# Side-chain choices in a minibinder for a MarR family regulator

The target is a DNA-binding MarR family transcriptional regulator from Actinomycetes.

Target sequence: MSTSLEDAVPPRSARGDGATLLYLIKQVELAVRVRLDAVLREDGLTVAQYTALTVLERRPRLTSAQLAKNSFVRAQTMSAVTAELEERGLVFREQDPTHQRRQLLSVTPEGLAALERVLPDVRRIEEQMVSGMSGAQVVGLREALQACRSALGGGLPH

Starting binder sequence: SKKSKRMIELEKELKRLQDQAEDLLKEIEGFSGKDKEDLEDEFEDLNNSFDDIIRKIRKGMSEEEMEKKLKEAKKKLRKLRRALERVKSQ

The two are predicted to dock like this:
């Protein structure tokens, strides 16, 4: 296996019409974040809080550190996120009966209701994002992004 | 609302302790089996203390109470670091 072929790989394009994939990914993420933040604000949610709730909806009973890993934030960031979510009654914490040092987080019915309220607007953002694509292009995009994640060692978020 | 200079220093100390704990968490990920599980349990004990401090700051914790809780968290951080070193020396 030779790494010498990297010498032939162009580092990037500075041309506007030839922007690197890294730059394009950043542009899309920022545009989505702005729209997502606006939608979530009506329920008083930050993007980090929303992400945590969606993770817990799929996988309840996670420790704070597990939730942070699955939410793509540092453990210290999740401490602040969960404190506010608990205060608002959107998540609850319970001690693991089999591991007394572990406290497990789960979403409450109120947290599920908050997710349901924002779902139509969140879905609309994704529809707008891919509005110029065919169904086949959307499938291809999903597959390509998953392949990029795997190549960078990401796999699943945990 | 005005934060005293001391409270600002205590919050910086909290952040420093959390950063150190995060670095240790990354090292724990390099282990497997029972050793990893035991280290993760110790990390969770420390992180519960951070969570408690964060919740209490939101409710107006006094400087004296924060100093006390930070000392307790620092002891747990040292305990976790020593546990990690014992596993590494095996």
């Amino acid at each position: 296996m030779s790494t010498s072929l990297e010498d032939a790989v162009p580092p990037r394009s500075a041309r506007g019409d030839g922007a690197t994939l890294l730059y394009l990914i950043k542009q899309v993420e920022l545009a989505v974040r702005v729209r997502l933040d606006a939608v979530l604000r009506e329920d008083g949610l930050t993007v980090a809080q929303y992400t945590a709730l969606t993770v817990l909806e799929r996988r309840p009973r996670l420790t704070s550190a597990q939730l942070a890993k699955n939410s793509f934030v540092r453990a210290q960031t999740m401490s602040a996120v969960t404190a506010e979510l608990e205060e608002r009654g959107l998540v609850f914490r319970e001690q693991d009966p089999t591991h007394q040092r572990r406290q497990l987080l789960s979403v409450t019915p109120e947290g599920l209701a908050a997710l349901e309220r924002v779902l139509p607007d969140v879905r609309r953002i994704e529809e707008q994002m891919v509005s110029g694509m065919s169904g086949a292009q959307v499938v291809g995009l999903r597959e390509a992004l998953q392949a990029c994640r795997s190549a960078l060692g990401g796999g699943l978020p945990h | 609302s005005k934060k005293s200079k001391r409270m600002i220093e205590l919050e910086k100390e909290l952040k420093r302790l959390q950063d150190q704990a995060e670095d240790l968490l990354k090292e724990i990920e390099g282990f497997s089996g029972k050793d990893k599980e035991d280290l993760e349990d110790e990390f969770e004990d420390l992180n519960n203390s951070f969570d408690d401090i964060i919740r209490k700051i939101r409710k107006g914790m006094s400087e004296e109470e924060m100093e006390k809780k930070l000392k307790e968290a620092k002891k747990k951080l040292r305990k976790l670091r020593r546990a990690l070193e014992r596993v590494k020396s095996q």

However plausible they seem, all structures and binding effects described here are computed rather than measured.

## Charged positions on helix 2

The first step is E44K, in the binder's second helix, where the glutamate rests against target T63 and hydrogen-bonds to it. Predicted affinity falls sharply. The variant cannot be placed reliably on the target, possibly because target R101 and R102 repel the lysine. The starting design remains the baseline, the best design so far.

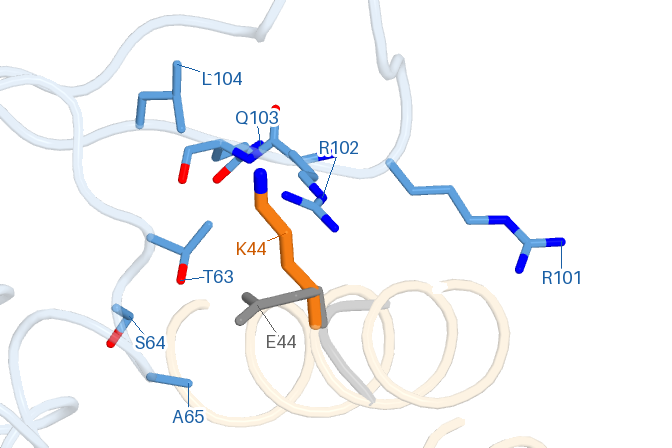
E44K laid onto the earlier design's pose, with the old side chain in gray, the new one in orange and target residues, including T63, R101 and R102, in blue. Throughout, dashed lines are the polar contacts of just the one model drawn; the text follows the consensus of the predictions, so the two can differ.

Binder R55 lies against target A83 and forms a salt bridge with E86, while sitting near the like charge of target R93. With its charge reversed by R55E, the design ranks far lower. No dependable binding arrangement emerges. Any attraction to R93 is probably outweighed by turning the E86 salt bridge into a repulsion.

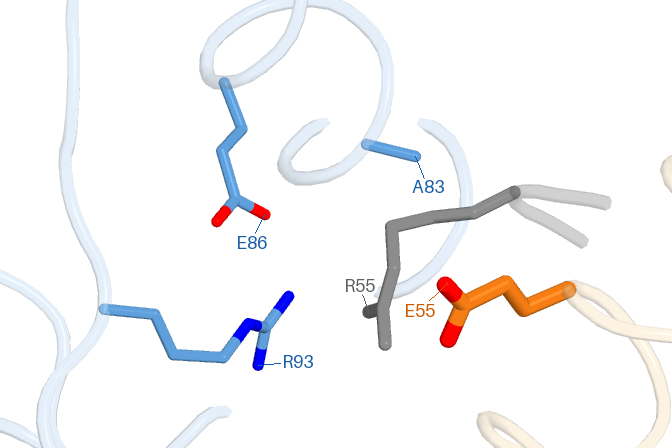
R55E beside target A83, E86 and R93.

E44D shortens the acid that hydrogen-bonds to target T63 by one methylene group. Predicted binding is improved, and this design becomes the baseline. The aspartate still touches T63 but trades the hydrogen bond for a salt bridge with target R102, suggesting that the shorter chain positions its charge better for this basic loop.

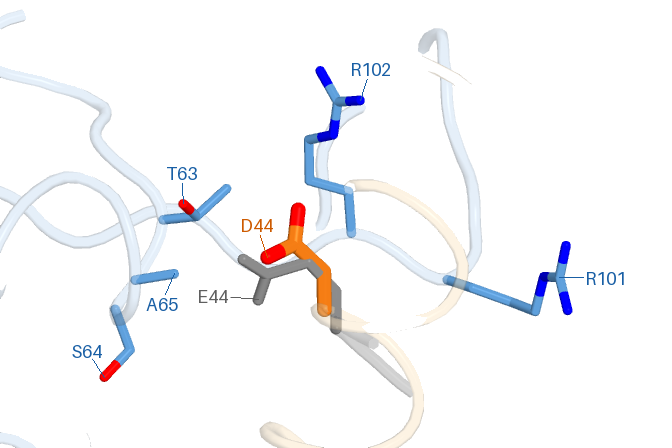
E44D with target T63, R101 and R102.

D44S replaces that aspartate, with its T63 contact and R102 salt bridge, by a small neutral residue. The variant scores below the baseline. Serine touches target R102 but cannot form an ion pair. Taken together, the variants at this position point to a preference for a short, negatively charged side chain, and D44 stays.

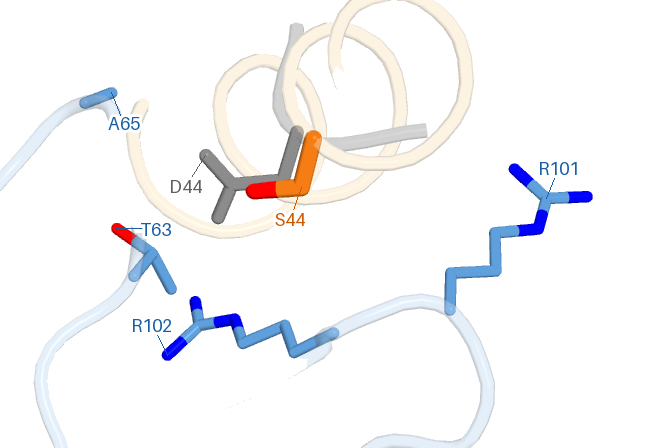
D44S with target T63, A65 and R102.

## Surface positions on helices 3 and 1

R78E reverses a charge on binder helix 3, where the arginine has no lasting contact with the target. Predicted binding is essentially unchanged. The glutamate finds no partner either, so the position is probably too remote for its charge to matter, and the change is not kept.

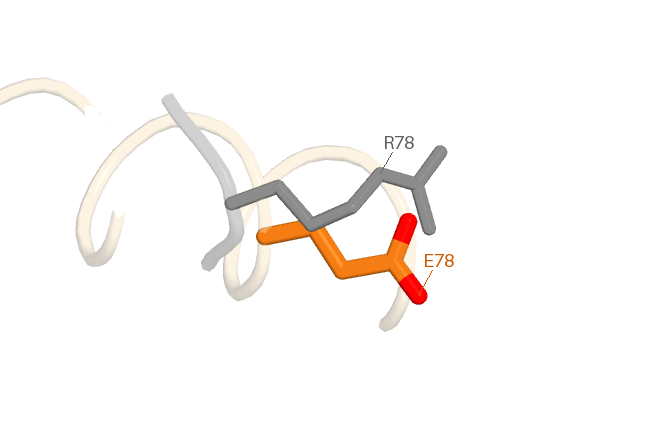
R78E, with no target residue near enough to draw.

K26E makes a similar reversal on helix 1, at a lysine that also lacks a steady target partner. The design ranks about level with the baseline. The new acid forms no persistent contact, which may explain why either charge is tolerated. K26 is retained.

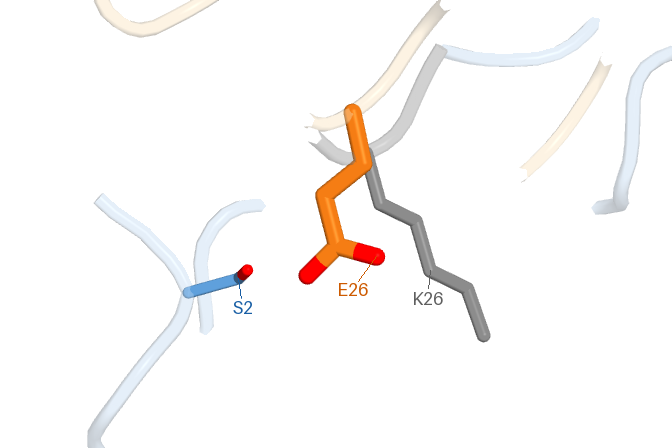
K26E with target S2.

## Helix 2 along target S64 and the S79–E87 stretch

Binder D51 hydrogen-bonds to target S79, forms a salt bridge with target R93 and fits against both. D51H is computed to be strongly unfavorable. The modelled complex becomes uncertain, plausibly because a bulkier, mostly neutral ring cannot replace a compact carboxylate between a hydroxyl and an arginine.

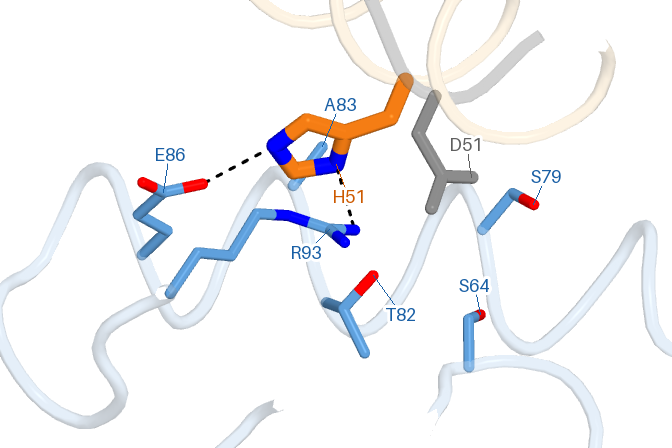
D51H among target S64, S79 and R93.

N47G removes the binder side chain that hydrogen-bonds to target S64 in the current baseline. Predicted binding is greatly reduced, and the binder has no well-defined placement. The lost hydrogen bond may be responsible, but glycine also tends to destabilize helices, and this step cannot separate the two effects.

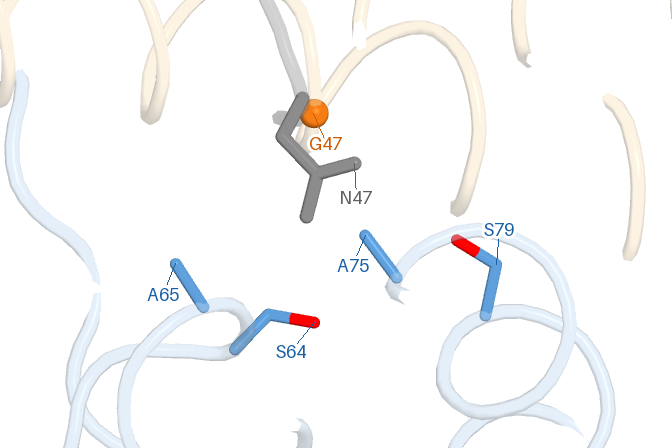
N47G near target S64, A65, A75 and S79.

Farther along the helix, R58H replaces an arginine that leans on target E84 and pairs with the charge of E87. The variant ranks lower. Histidine hydrogen-bonds to E87, but the salt bridge and the E84 contact are gone. This acidic patch seems to favor arginine's reach and dependable positive charge.

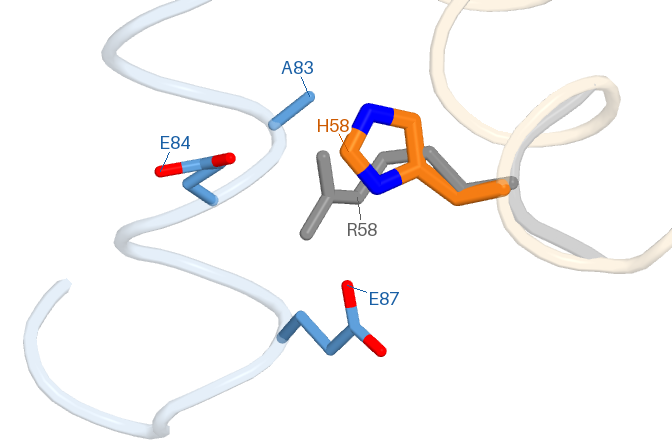
R58H facing target A83, E84 and E87.

D51A cuts the binder aspartate that engages target S79 and R93 back to a methyl group. The design scores far below the baseline, with no trustworthy model of the complex. Since a small replacement fares as poorly as the larger histidine, crowding alone is an unlikely explanation. The carboxylate's own interactions appear to be what matters.

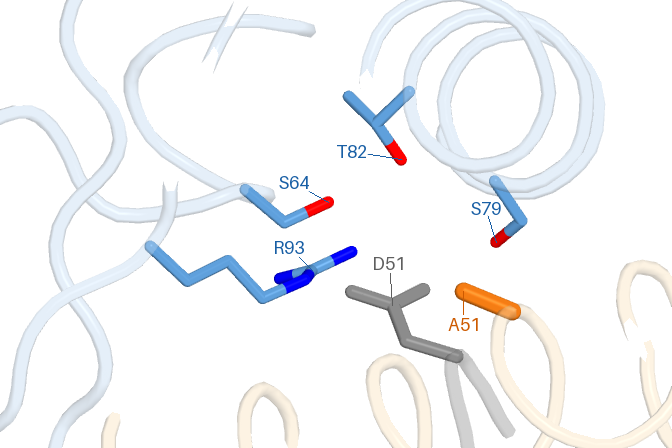
D51A among target S64, S79, T82 and R93.

## Around target Q76 and S79, and the binder's periphery

E40K reverses the charge of a helix 2 glutamate that makes no sustained contact with the target. Predicted affinity falls. The lysine makes none either, but elsewhere binder E22 loses its hydrogen bond to the backbone of target Q76. A longer-range electrostatic effect or a small shift in docking is possible, though direct contacts at position 40 do not explain the result.

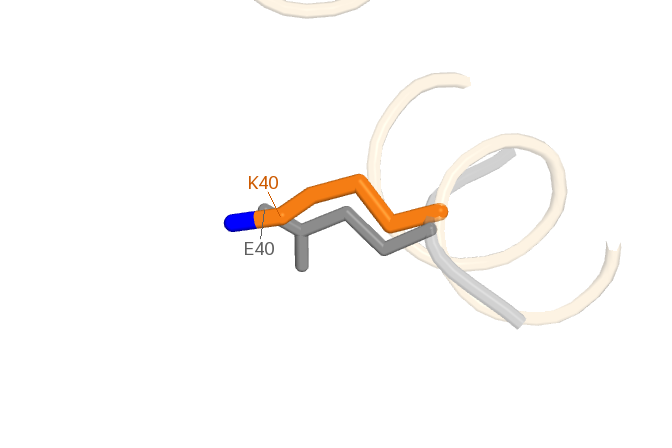
E40K, with no target residue within drawing distance.

On helix 1, binder Q18 lies against target Q76, and Q18T substitutes a shorter, branched polar residue. The change is computed to be highly unfavorable, and the binder's position on the target is left in doubt. Threonine may fail to reach Q76, and its branching close to the backbone is less suited to a helix.

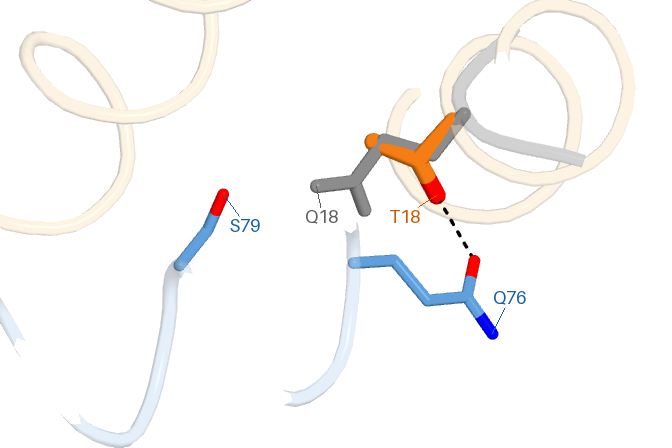
Q18T with target Q76 and S79.

I54V removes one carbon from a helix 2 side chain that sits against target S79. Predicted affinity rises substantially, and V54 joins D44 in the new baseline. Valine touches the same serine, so the contacts do not account for the size of the gain. One possibility is that the smaller group lets the binder settle more comfortably against the target helix.

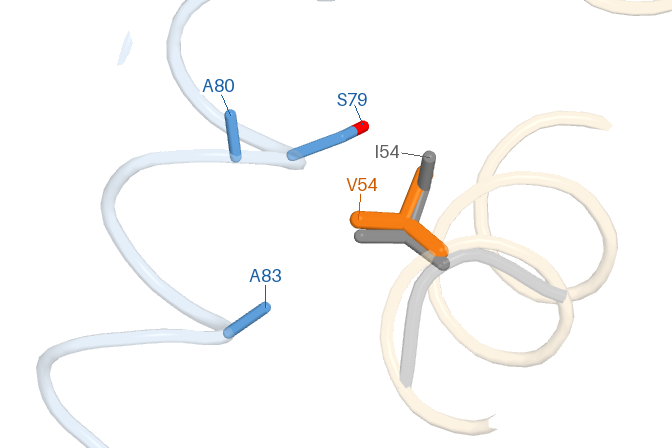
I54V against target S79, A80 and A83.

## The target's R101 loop and the Q76 edge

Binder N48 hydrogen-bonds to the backbone of target R101 and rests against Q103. N48M, which exchanges its amide for a longer nonpolar chain, ranks far lower than the baseline. Methionine touches target R101 and R102 but loses the backbone hydrogen bond. Binder E22 also loses its packing against target A75, and binder E42 its salt bridge with R101, so the asparagine may help align the wider interface.

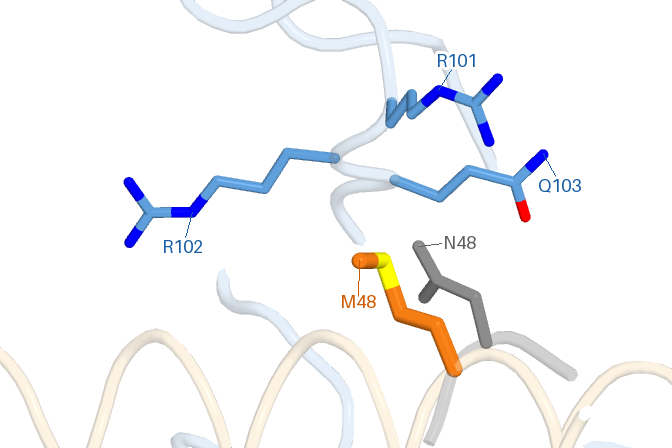
N48M beside target R101, R102 and Q103.

K15Y puts an aromatic ring on helix 1, where the lysine only grazes target Q76. Predicted binding is markedly reduced. The tyrosine makes fuller contact with Q76, and binder Q18 gains a hydrogen bond to target S79. These additions do not explain the loss, and they show that more contacts need not mean a better design.

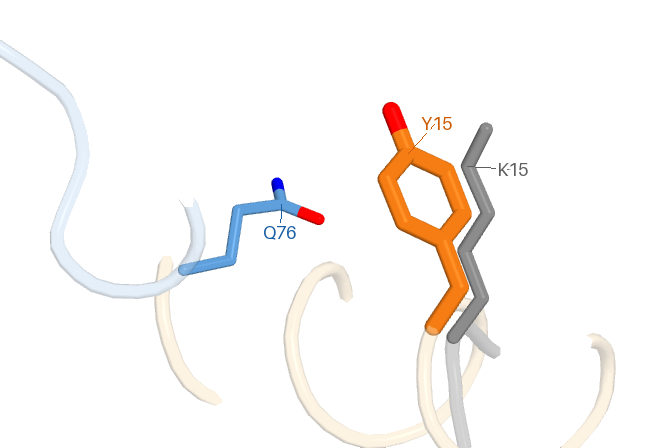
K15Y next to target Q76.

E42D shortens the binder acid that forms a salt bridge with target R101. The variant scores about the same as the baseline. Aspartate keeps the bridge, perhaps because the flexible arginine can accommodate either length. The change is not carried forward.

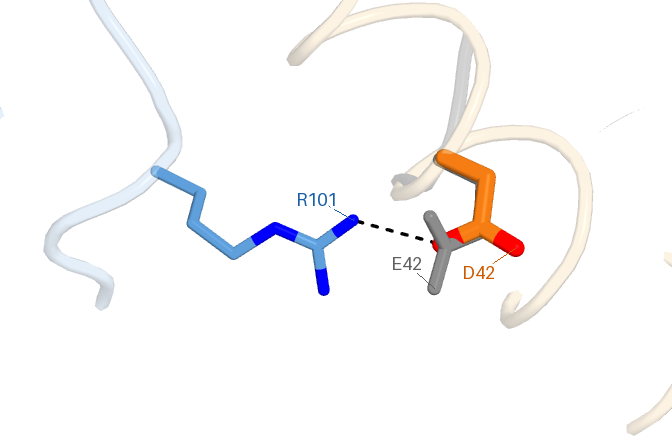
E42D with target R101.

## What the target wants from a binder

The best design carries E44D and I54V, and it ranks far higher than the starting design.

Final binder sequence: SKKSKRMIELEKELKRLQDQAEDLLKEIEGFSGKDKEDLEDEFDDLNNSFDDIVRKIRKGMSEEEMEKKLKEAKKKLRKLRRALERVKSQ

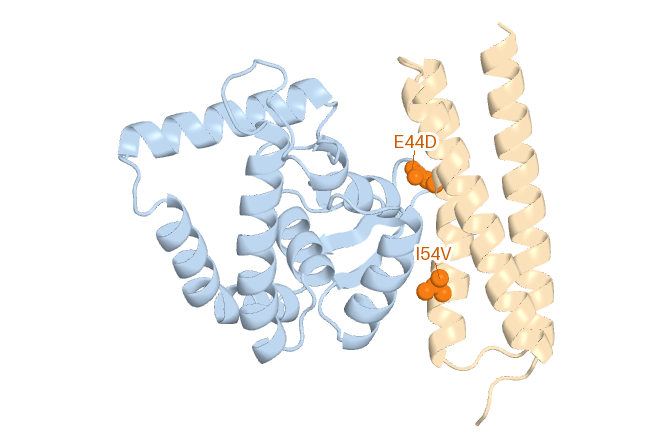
The whole final complex, with the target in pale blue, the binder in pale orange and the side chains changed by E44D and I54V as orange spheres.

The predictions favor a largely polar interface centered on binder helix 2, with charges matched to each patch of the target. Near the target's R101–R102 loop, they favor binder acids: aspartate at 44, either aspartate or glutamate at 42, and possibly the untested D45. The R102 salt bridge that appears with D44 is not evident in the final model, so it remains a tentative explanation. Along the same helix, the preferred residues are asparagine at 47 and 48, aspartate at 51 for target S79 and R93, a compact valine at 54, and arginines at 55 and 58 for target E86 and E87.

On helix 1, glutamine is favored over threonine at 18, against target Q76. Binder D19, E22 and E29, along with F43 on helix 2, also make modelled contacts, but no step tests them.

The predictions argue against reversing the charge at binder positions 40, 44 or 55, removing it at 44, 51 or 58, or introducing glycine at 47, methionine at 48 or tyrosine at 15. Positions 26 and 78 tolerate charge reversal with little predicted effect.